The target, immunity protein 22 of a Bacillales polymorphic toxin system: MAIYYFLFEAIPHEDNPERKEYSGAFVNCWVNSSDVNFALKSATSYVNDQGWEIIDVDEQNIVNRERYEEDDELEESLDCFDQAVNLGISAIFYTWPYDD

The starting binder, a nanobody: EVQLAESGGGLVEPGGSLRLSCAASGRTISSLPLGWGRQAPGKQRELVATIFPNGVIYYVDSVKGRFTISRDNAKNTVYLQMNSLKPEDTAVYYCNAFLGISPGTYEPSWGQGTQVTVSS

Modelled complex:
Amino acid sequence: MAIYYFLFEAIPHEDNPERKEYSGAFVNCWVNSSDVNFALKSATSYVNDQGWEIIDVDEQNIVNRERYEEDDELEESLDCFDQAVNLGISAIFYTWPYDD
Amino acid sequence: EVQLAESGGGLVEPGGSLRLSCAASGRTISSLPLGWGRQAPGKQRELVATIFPNGVIYYVDSVKGRFTISRDNAKNTVYLQMNSLKPEDTAVYYCNAFLGISPGTYEPSWGQGTQVTVSS
């Protein structure tokens, strides 16, 4: 088992209420998995269940806790890493609105 | 509330270089993603580069290998080094910071923009 990190680009599903306000998002995702293909499938299912469709994978890595430890600026990333260890998956959404 | 102030734009010939700077004030943003977007006339704004707190960096495909984003947390400043500039890079460049709107969800706050013009 390892913790996989993904950086996704995603768009809201047609039936997602947030589709009216947001045209896209970066999604930072941490997944506890035995291999990268299973991790990607799990991450994709999770993001889809939130109402978003992944359109690109910009980054994927195995990460360890040491990457985040002892850096106060990485507290949220460390919390997400620990959440993935305990609960299987975590994510942060960085959304942007339609350009007016 | 955060204020973002861009500088360093200008007119440059194709193949040239420019370095954009963005000073942030109003709050500490060192733990938030910082980046740059751009908007060419008649087009939608696109995200160009983003540096996340964990050190992961996004670049739009059209600038990979030519642009480099960096941040100086001591100066609360983000930079965009633009090399090998092309006419299609002509746009207003906007600095952004992703600010939290609810737990685990962020959206960008944009600066006023700086014009970059690449012409022969």

The site centres on target strands carrying Phe26, Phe93, Tyr94 and Trp96, bordered by many acidic residues. All three binder CDR loops and some framework residues touch it. Structures and changes in binding alike are computational predictions, and none has been confirmed by measurement.

Numbering is sequential along each chain, following no antibody scheme. Replacements are always in the binder, and their contact partners belong to the target. Each mutant is built on and compared with the reference, meaning the best design so far.

Ser30 in CDR1 hydrogen-bonds to Glu73, while Tyr58 in CDR2 lies against the target's Glu9, Phe26 and Asp58. Quick check on Ser30Tyr + Tyr58Asn: gain, loss, or wash? A large predicted loss. No reliable binding arrangement emerges. Losing the ring at 58 or crowding position 30 could be responsible.

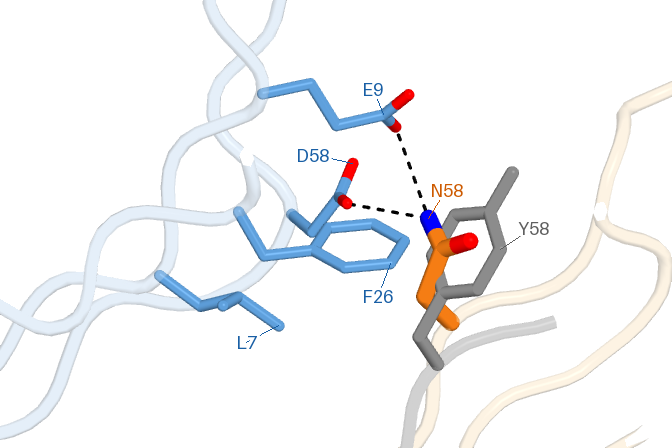
Tyr58Asn beside target Glu9, Phe26 and Asp58, with the old side chain gray, the new one orange and target residues blue. Here and below, any dashes link polar atoms that lie close in one sampled model; some don't hold up in repeat predictions, and the text doesn't count them.

Pro33 in CDR1 rests on Tyr94, and Phe98 in CDR3 touches Phe26 and Tyr94. Is Pro33Lys + Phe98Glu a good or bad idea for binding? Bad: predicted binding drops sharply. The binder cannot be placed with confidence, plausibly because burying charges against aromatic rings costs them their contact with water.

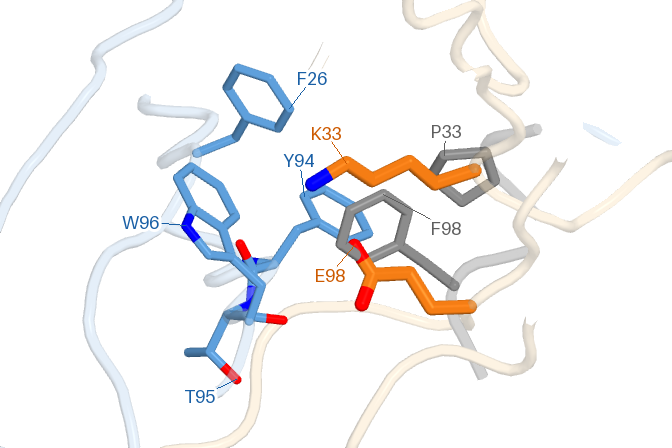
Pro33Lys + Phe98Glu laid onto the earlier pose, near target Phe26, Tyr94 and Trp96.

What happens to binding with Phe98Asn + Ile101Phe, which replaces that same ring and a CDR3 residue that only grazes Tyr22? It is expected to fall steeply. The modelled complex is uncertain. A small polar amide probably covers Phe26 and Tyr94 poorly, though added bulk at 101 may also matter.

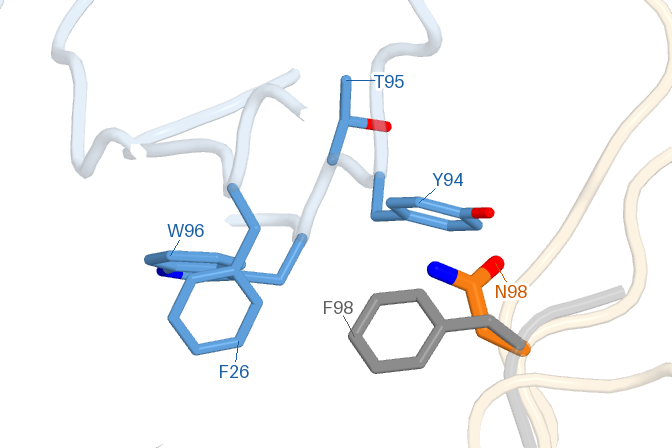
Phe98Asn laid onto the earlier pose, near target Phe26, Tyr94 and Trp96.

Gly104 in CDR3 makes a backbone-to-backbone hydrogen bond with Phe93. Where does Gly104Arg land relative to the reference? Far above it in predicted binding, and it becomes the reference. Arg104 keeps the backbone bond, lies against Cys80 and Ile92, and hydrogen-bonds to Gln83. Its long side chain apparently reaches surface that glycine leaves unused, offering both a nonpolar stem and a polar tip.

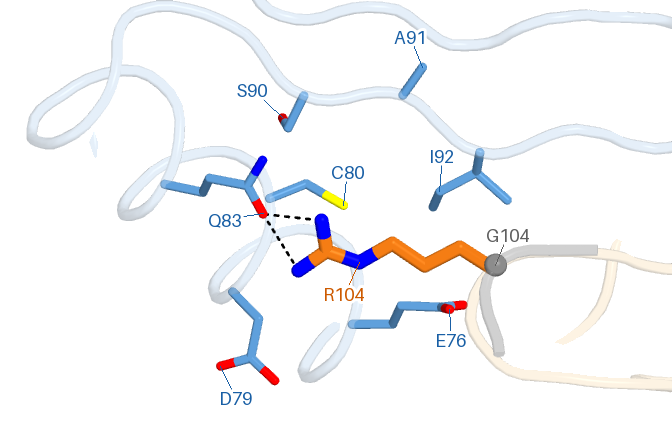
Gly104Arg among target Cys80, Gln83 and Ile92.

Does Pro33Leu, which replaces the proline against Tyr94, weaken or strengthen the binder's grip? It greatly weakens the predicted grip. No dependable pose results, although leucine is also nonpolar. This suggests that proline's compact shape or its restraint on the backbone matters.

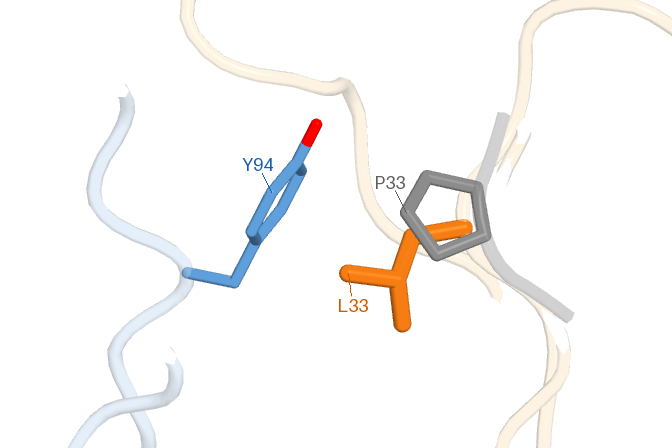
Pro33Leu laid onto the earlier pose, beside target Tyr94.

Asn54 in CDR2 has a backbone hydrogen bond to Arg67. Is Asn54Asp a gain, a loss, or a wash? A predicted gain, carried forward with Arg104. Asp54 forms a salt bridge with Arg67 and touches Leu74. The likely benefit is a complementary charge added with almost no change in size.

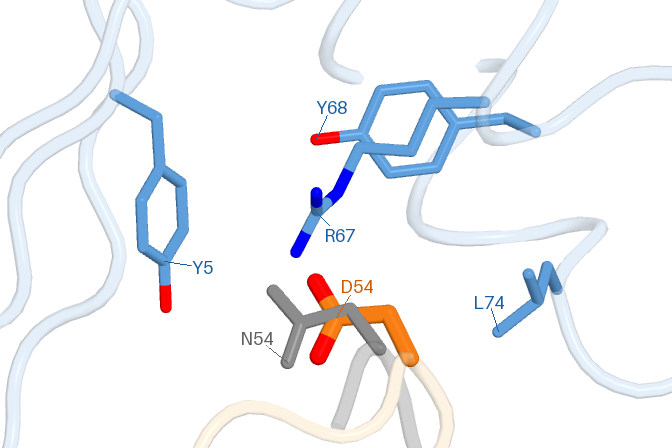
Asn54Asp near target Arg67, Tyr68 and Leu74.

Pro33 touches Tyr94, and Pro108 in CDR3 sits against Trp96 and Pro97. Pro33Ile + Pro108Asn: good idea or bad? Bad, with computed binding far lower. The binder's position becomes unclear. Both loops may lose rigidity and nonpolar contact, but their shares of the loss cannot be separated.

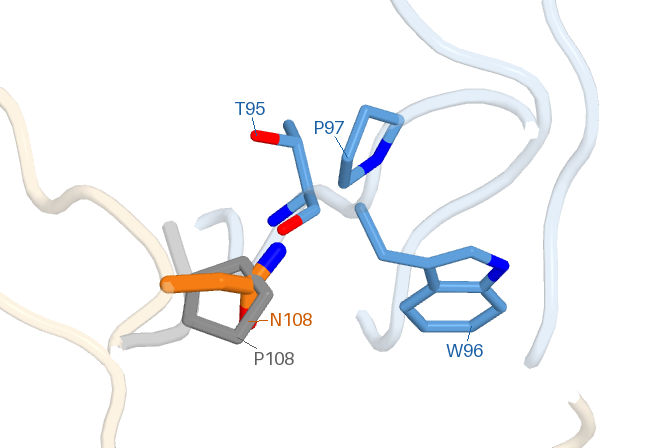
Pro108Asn laid onto the earlier pose, near target Trp96 and Pro97.

What happens when Phe98Val alone removes the ring touching Phe26 and Tyr94? Predicted binding goes down sharply. No convincing complex is found. Valine is hydrophobic but short, so this position seems to need phenylalanine's reach and flat face.

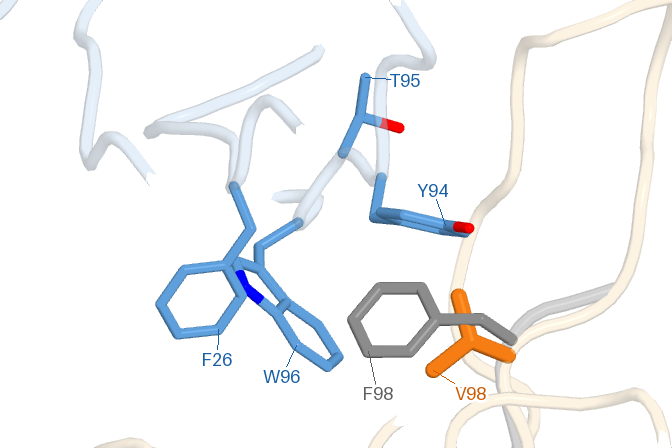
Phe98Val near target Phe26, Tyr94 and Trp96.

Ser31 in CDR1 contacts Glu73. Tyr106 in CDR3 hydrogen-bonds to Glu76, nestles against Ile92 and Tyr94, and pairs its backbone with Phe93 and Thr95. Where does Ser31Val + Tyr106Arg land? Far below the reference, by prediction. The geometry is too uncertain to assign contacts. Losing so well connected a tyrosine is a plausible cause, though Val31 may contribute.

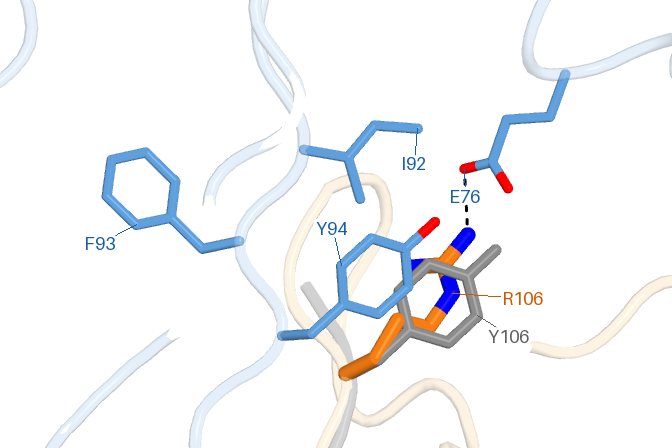
Tyr106Arg near target Glu76, Ile92 and Tyr94.

Tyr58Phe removes the hydroxyl from the ring against target Glu9, Phe26 and Asp58. Does that weaken or strengthen the grip? Neither: the modelled grip is essentially unchanged, and the reference keeps tyrosine. Phenylalanine touches the same residues, suggesting that the hydroxyl adds little.

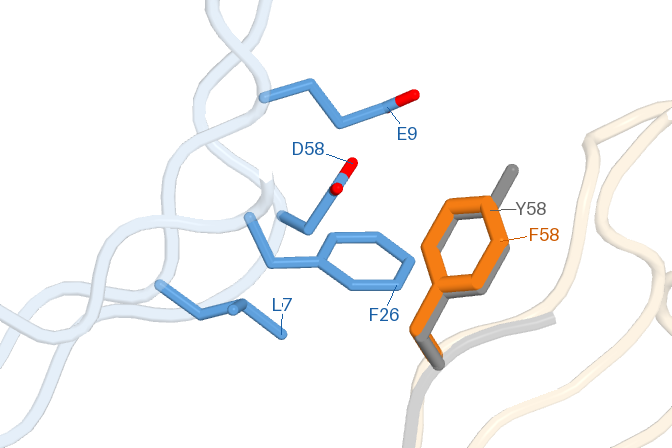
Tyr58Phe beside target Glu9, Phe26 and Asp58.

Phe98Asn + Pro108Val replaces the ring on Phe26 and Tyr94 and the proline on Trp96 and Pro97. Gain, loss, or wash? A heavy computed loss. There is no trustworthy pose. The result fits a need for Phe98 and says little about valine at 108 by itself.

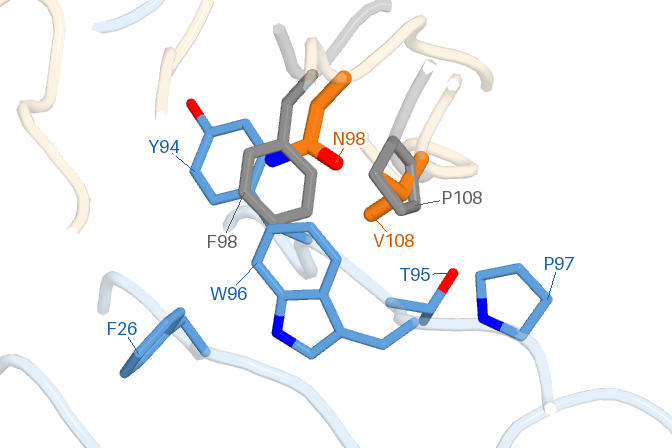
Phe98Asn + Pro108Val near target Phe26, Tyr94, Trp96 and Pro97.

Phe52 in CDR2 fits against Leu7, Phe26, Asn28 and Tyr94. Is Phe52Trp a good or bad idea? Bad; predicted affinity falls a long way. Tryptophan retains Phe26 and Tyr94 but loses Leu7 and Asn28. Binder Thr50 also loses contact with Phe26, and binder Val56 with Glu59, as though the larger ring pushes CDR2 out of place.

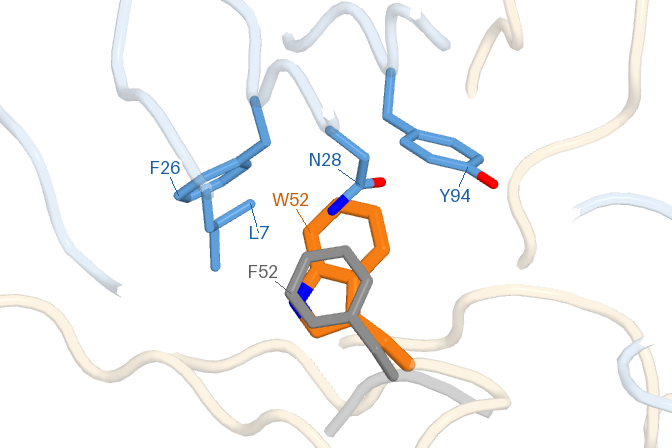
Phe52Trp among target Leu7, Phe26, Asn28 and Tyr94.

What happens with Pro33Gly + Phe52Asn, which replaces that same phenylalanine and the proline sharing Tyr94 with it? Binding is predicted to drop greatly. The binder has no well-defined placement. A looser CDR1 and lost aromatic contact are both reasonable explanations.

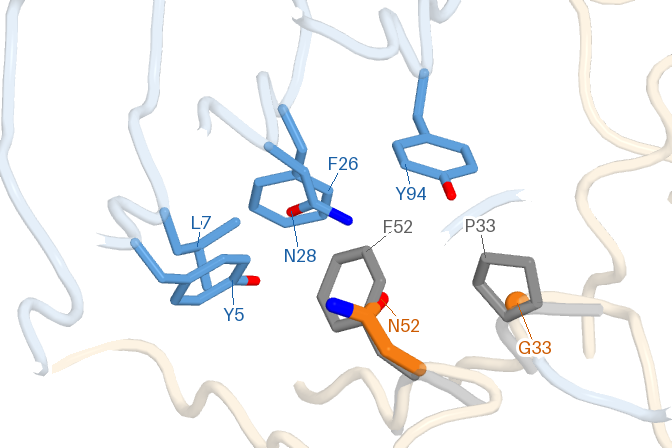
Pro33Gly + Phe52Asn laid onto the earlier pose, near target Leu7, Phe26 and Tyr94.

Where does Tyr106Ser land, replacing only the tyrosine that touches Glu76, Ile92 and Tyr94? Far below the reference in computed binding. Serine merely brushes Tyr22, and even the backbone bonds to Phe93 and Thr95 disappear. The tyrosine side chain probably holds this stretch of CDR3 in register with the target strand.

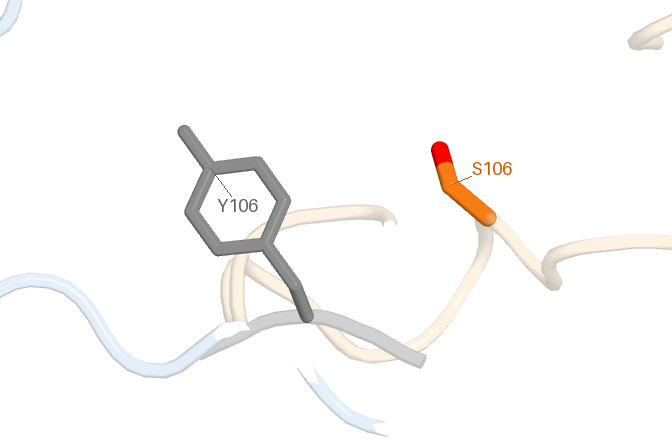
Tyr106Ser with the old binder laid onto the new pose and no target residue close enough to draw.

Tyr58 lies against target Glu9, Phe26 and Asp58, while Thr105 in CDR3 hardly reaches Phe93. Does Tyr58Trp + Thr105Arg weaken or strengthen the grip? It strengthens the predicted grip, and both replacements join the reference. Trp58 keeps the old contacts and adds hydrogen bonds to Glu9 and Asp58. Arg105 forms a salt bridge with Glu18 and leans on Phe93, while binder Phe98 gains contact with Trp96. Both new side chains seem suited to the acidic border, but neither can be credited alone.

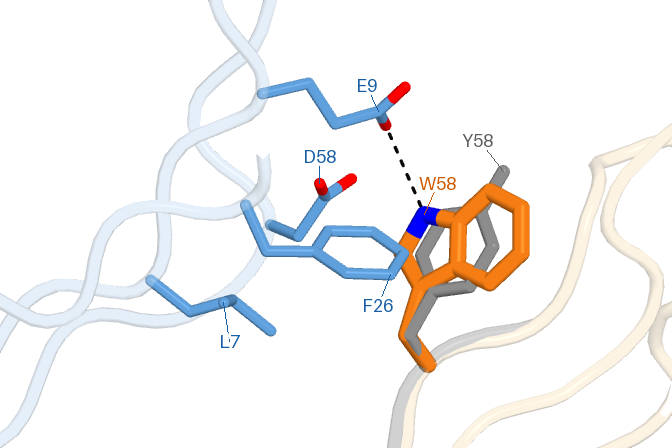
Tyr58Trp beside target Glu9, Phe26 and Asp58.

Asp54 pairs with Arg67 and touches Leu74; Arg105 pairs with Glu18 and touches Phe93. Quick check on Asp54Thr + Arg105Gly: gain, loss, or wash? A predicted loss. Thr54 rests on Tyr68, Gly105 scarcely meets Phe93, and binder Phe98 loses Trp96. Binder Arg104 gives up Glu76 and Cys80 for a salt bridge with Glu18 and hydrogen bonds to Gln50, which may partly offset the lost charge pairs.

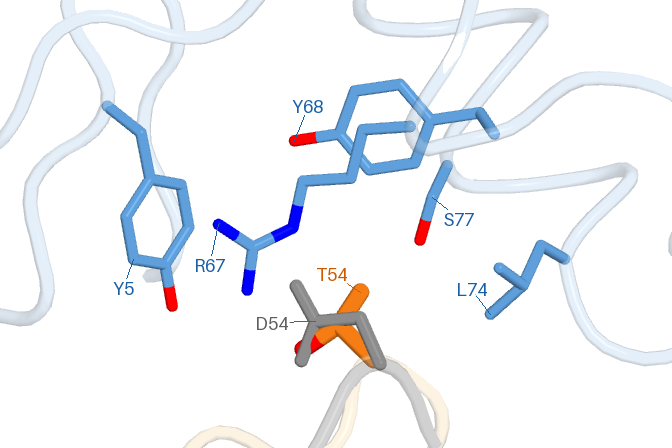
Asp54Thr near target Arg67, Tyr68 and Leu74.

Pro53 in CDR2 only skims Glu73 and Leu74, while Arg105 engages Glu18 and Phe93. Is Pro53Ser + Arg105Ile a good or bad idea? Bad, with a large drop in predicted binding. Ser53 stays in marginal contact, and Ile105 loses the salt bridge and just grazes Phe93. Contacts alone do not explain so large a drop, and a more flexible CDR2 may play a part.

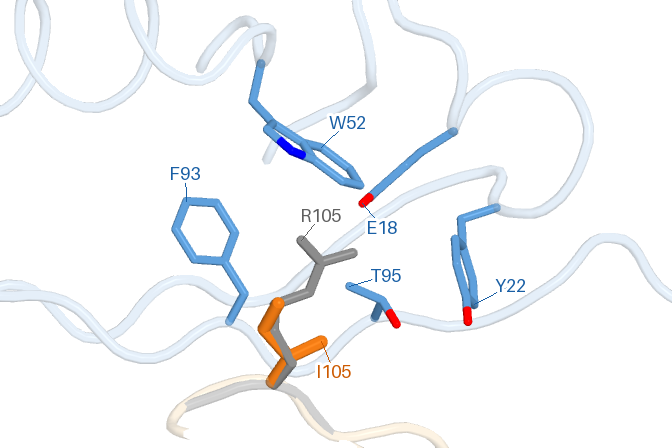
Arg105Ile near target Glu18, Tyr22 and Phe93.

The best design overall, predicted to bind far better than the start, carries Asn54Asp + Tyr58Trp + Gly104Arg + Thr105Arg: EVQLAESGGGLVEPGGSLRLSCAASGRTISSLPLGWGRQAPGKQRELVATIFPDGVIWYVDSVKGRFTISRDNAKNTVYLQMNSLKPEDTAVYYCNAFLGISPRRYEPSWGQGTQVTVSS

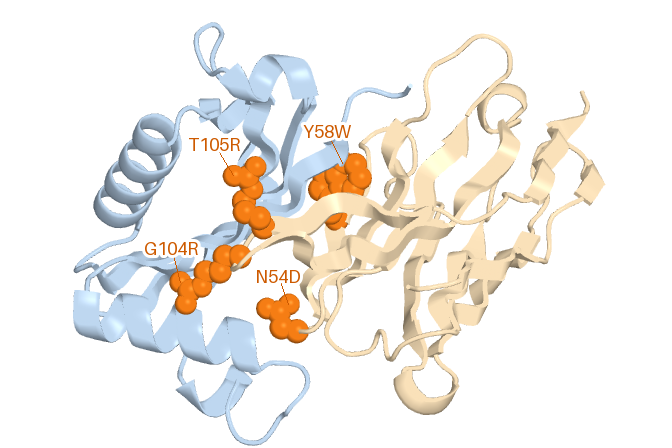
The whole final complex, with the target pale blue, the binder pale orange and side chains that differ from the start as orange spheres.

The predictions favor a binder that fits closely over the target's Phe26 and Tyr94, using proline at 33 and phenylalanine at 52 and 98. They also favor tyrosine at 106, where CDR3 pairs with the target strand. Binder position 58 accepts tyrosine, phenylalanine or tryptophan. Pro108 against target Trp96 looks worth keeping, although it is never replaced alone.

Around this core, the predictions favor polar side chains matched to their neighbours: aspartate at 54 for target Arg67, arginine at 104 reaching target Gln83, and, taken together, arginine at 105 and tryptophan at 58 for the acidic border. They argue against replacing Pro33, shrinking Phe98 or Tyr106, enlarging Phe52, or bringing charge into the aromatic core.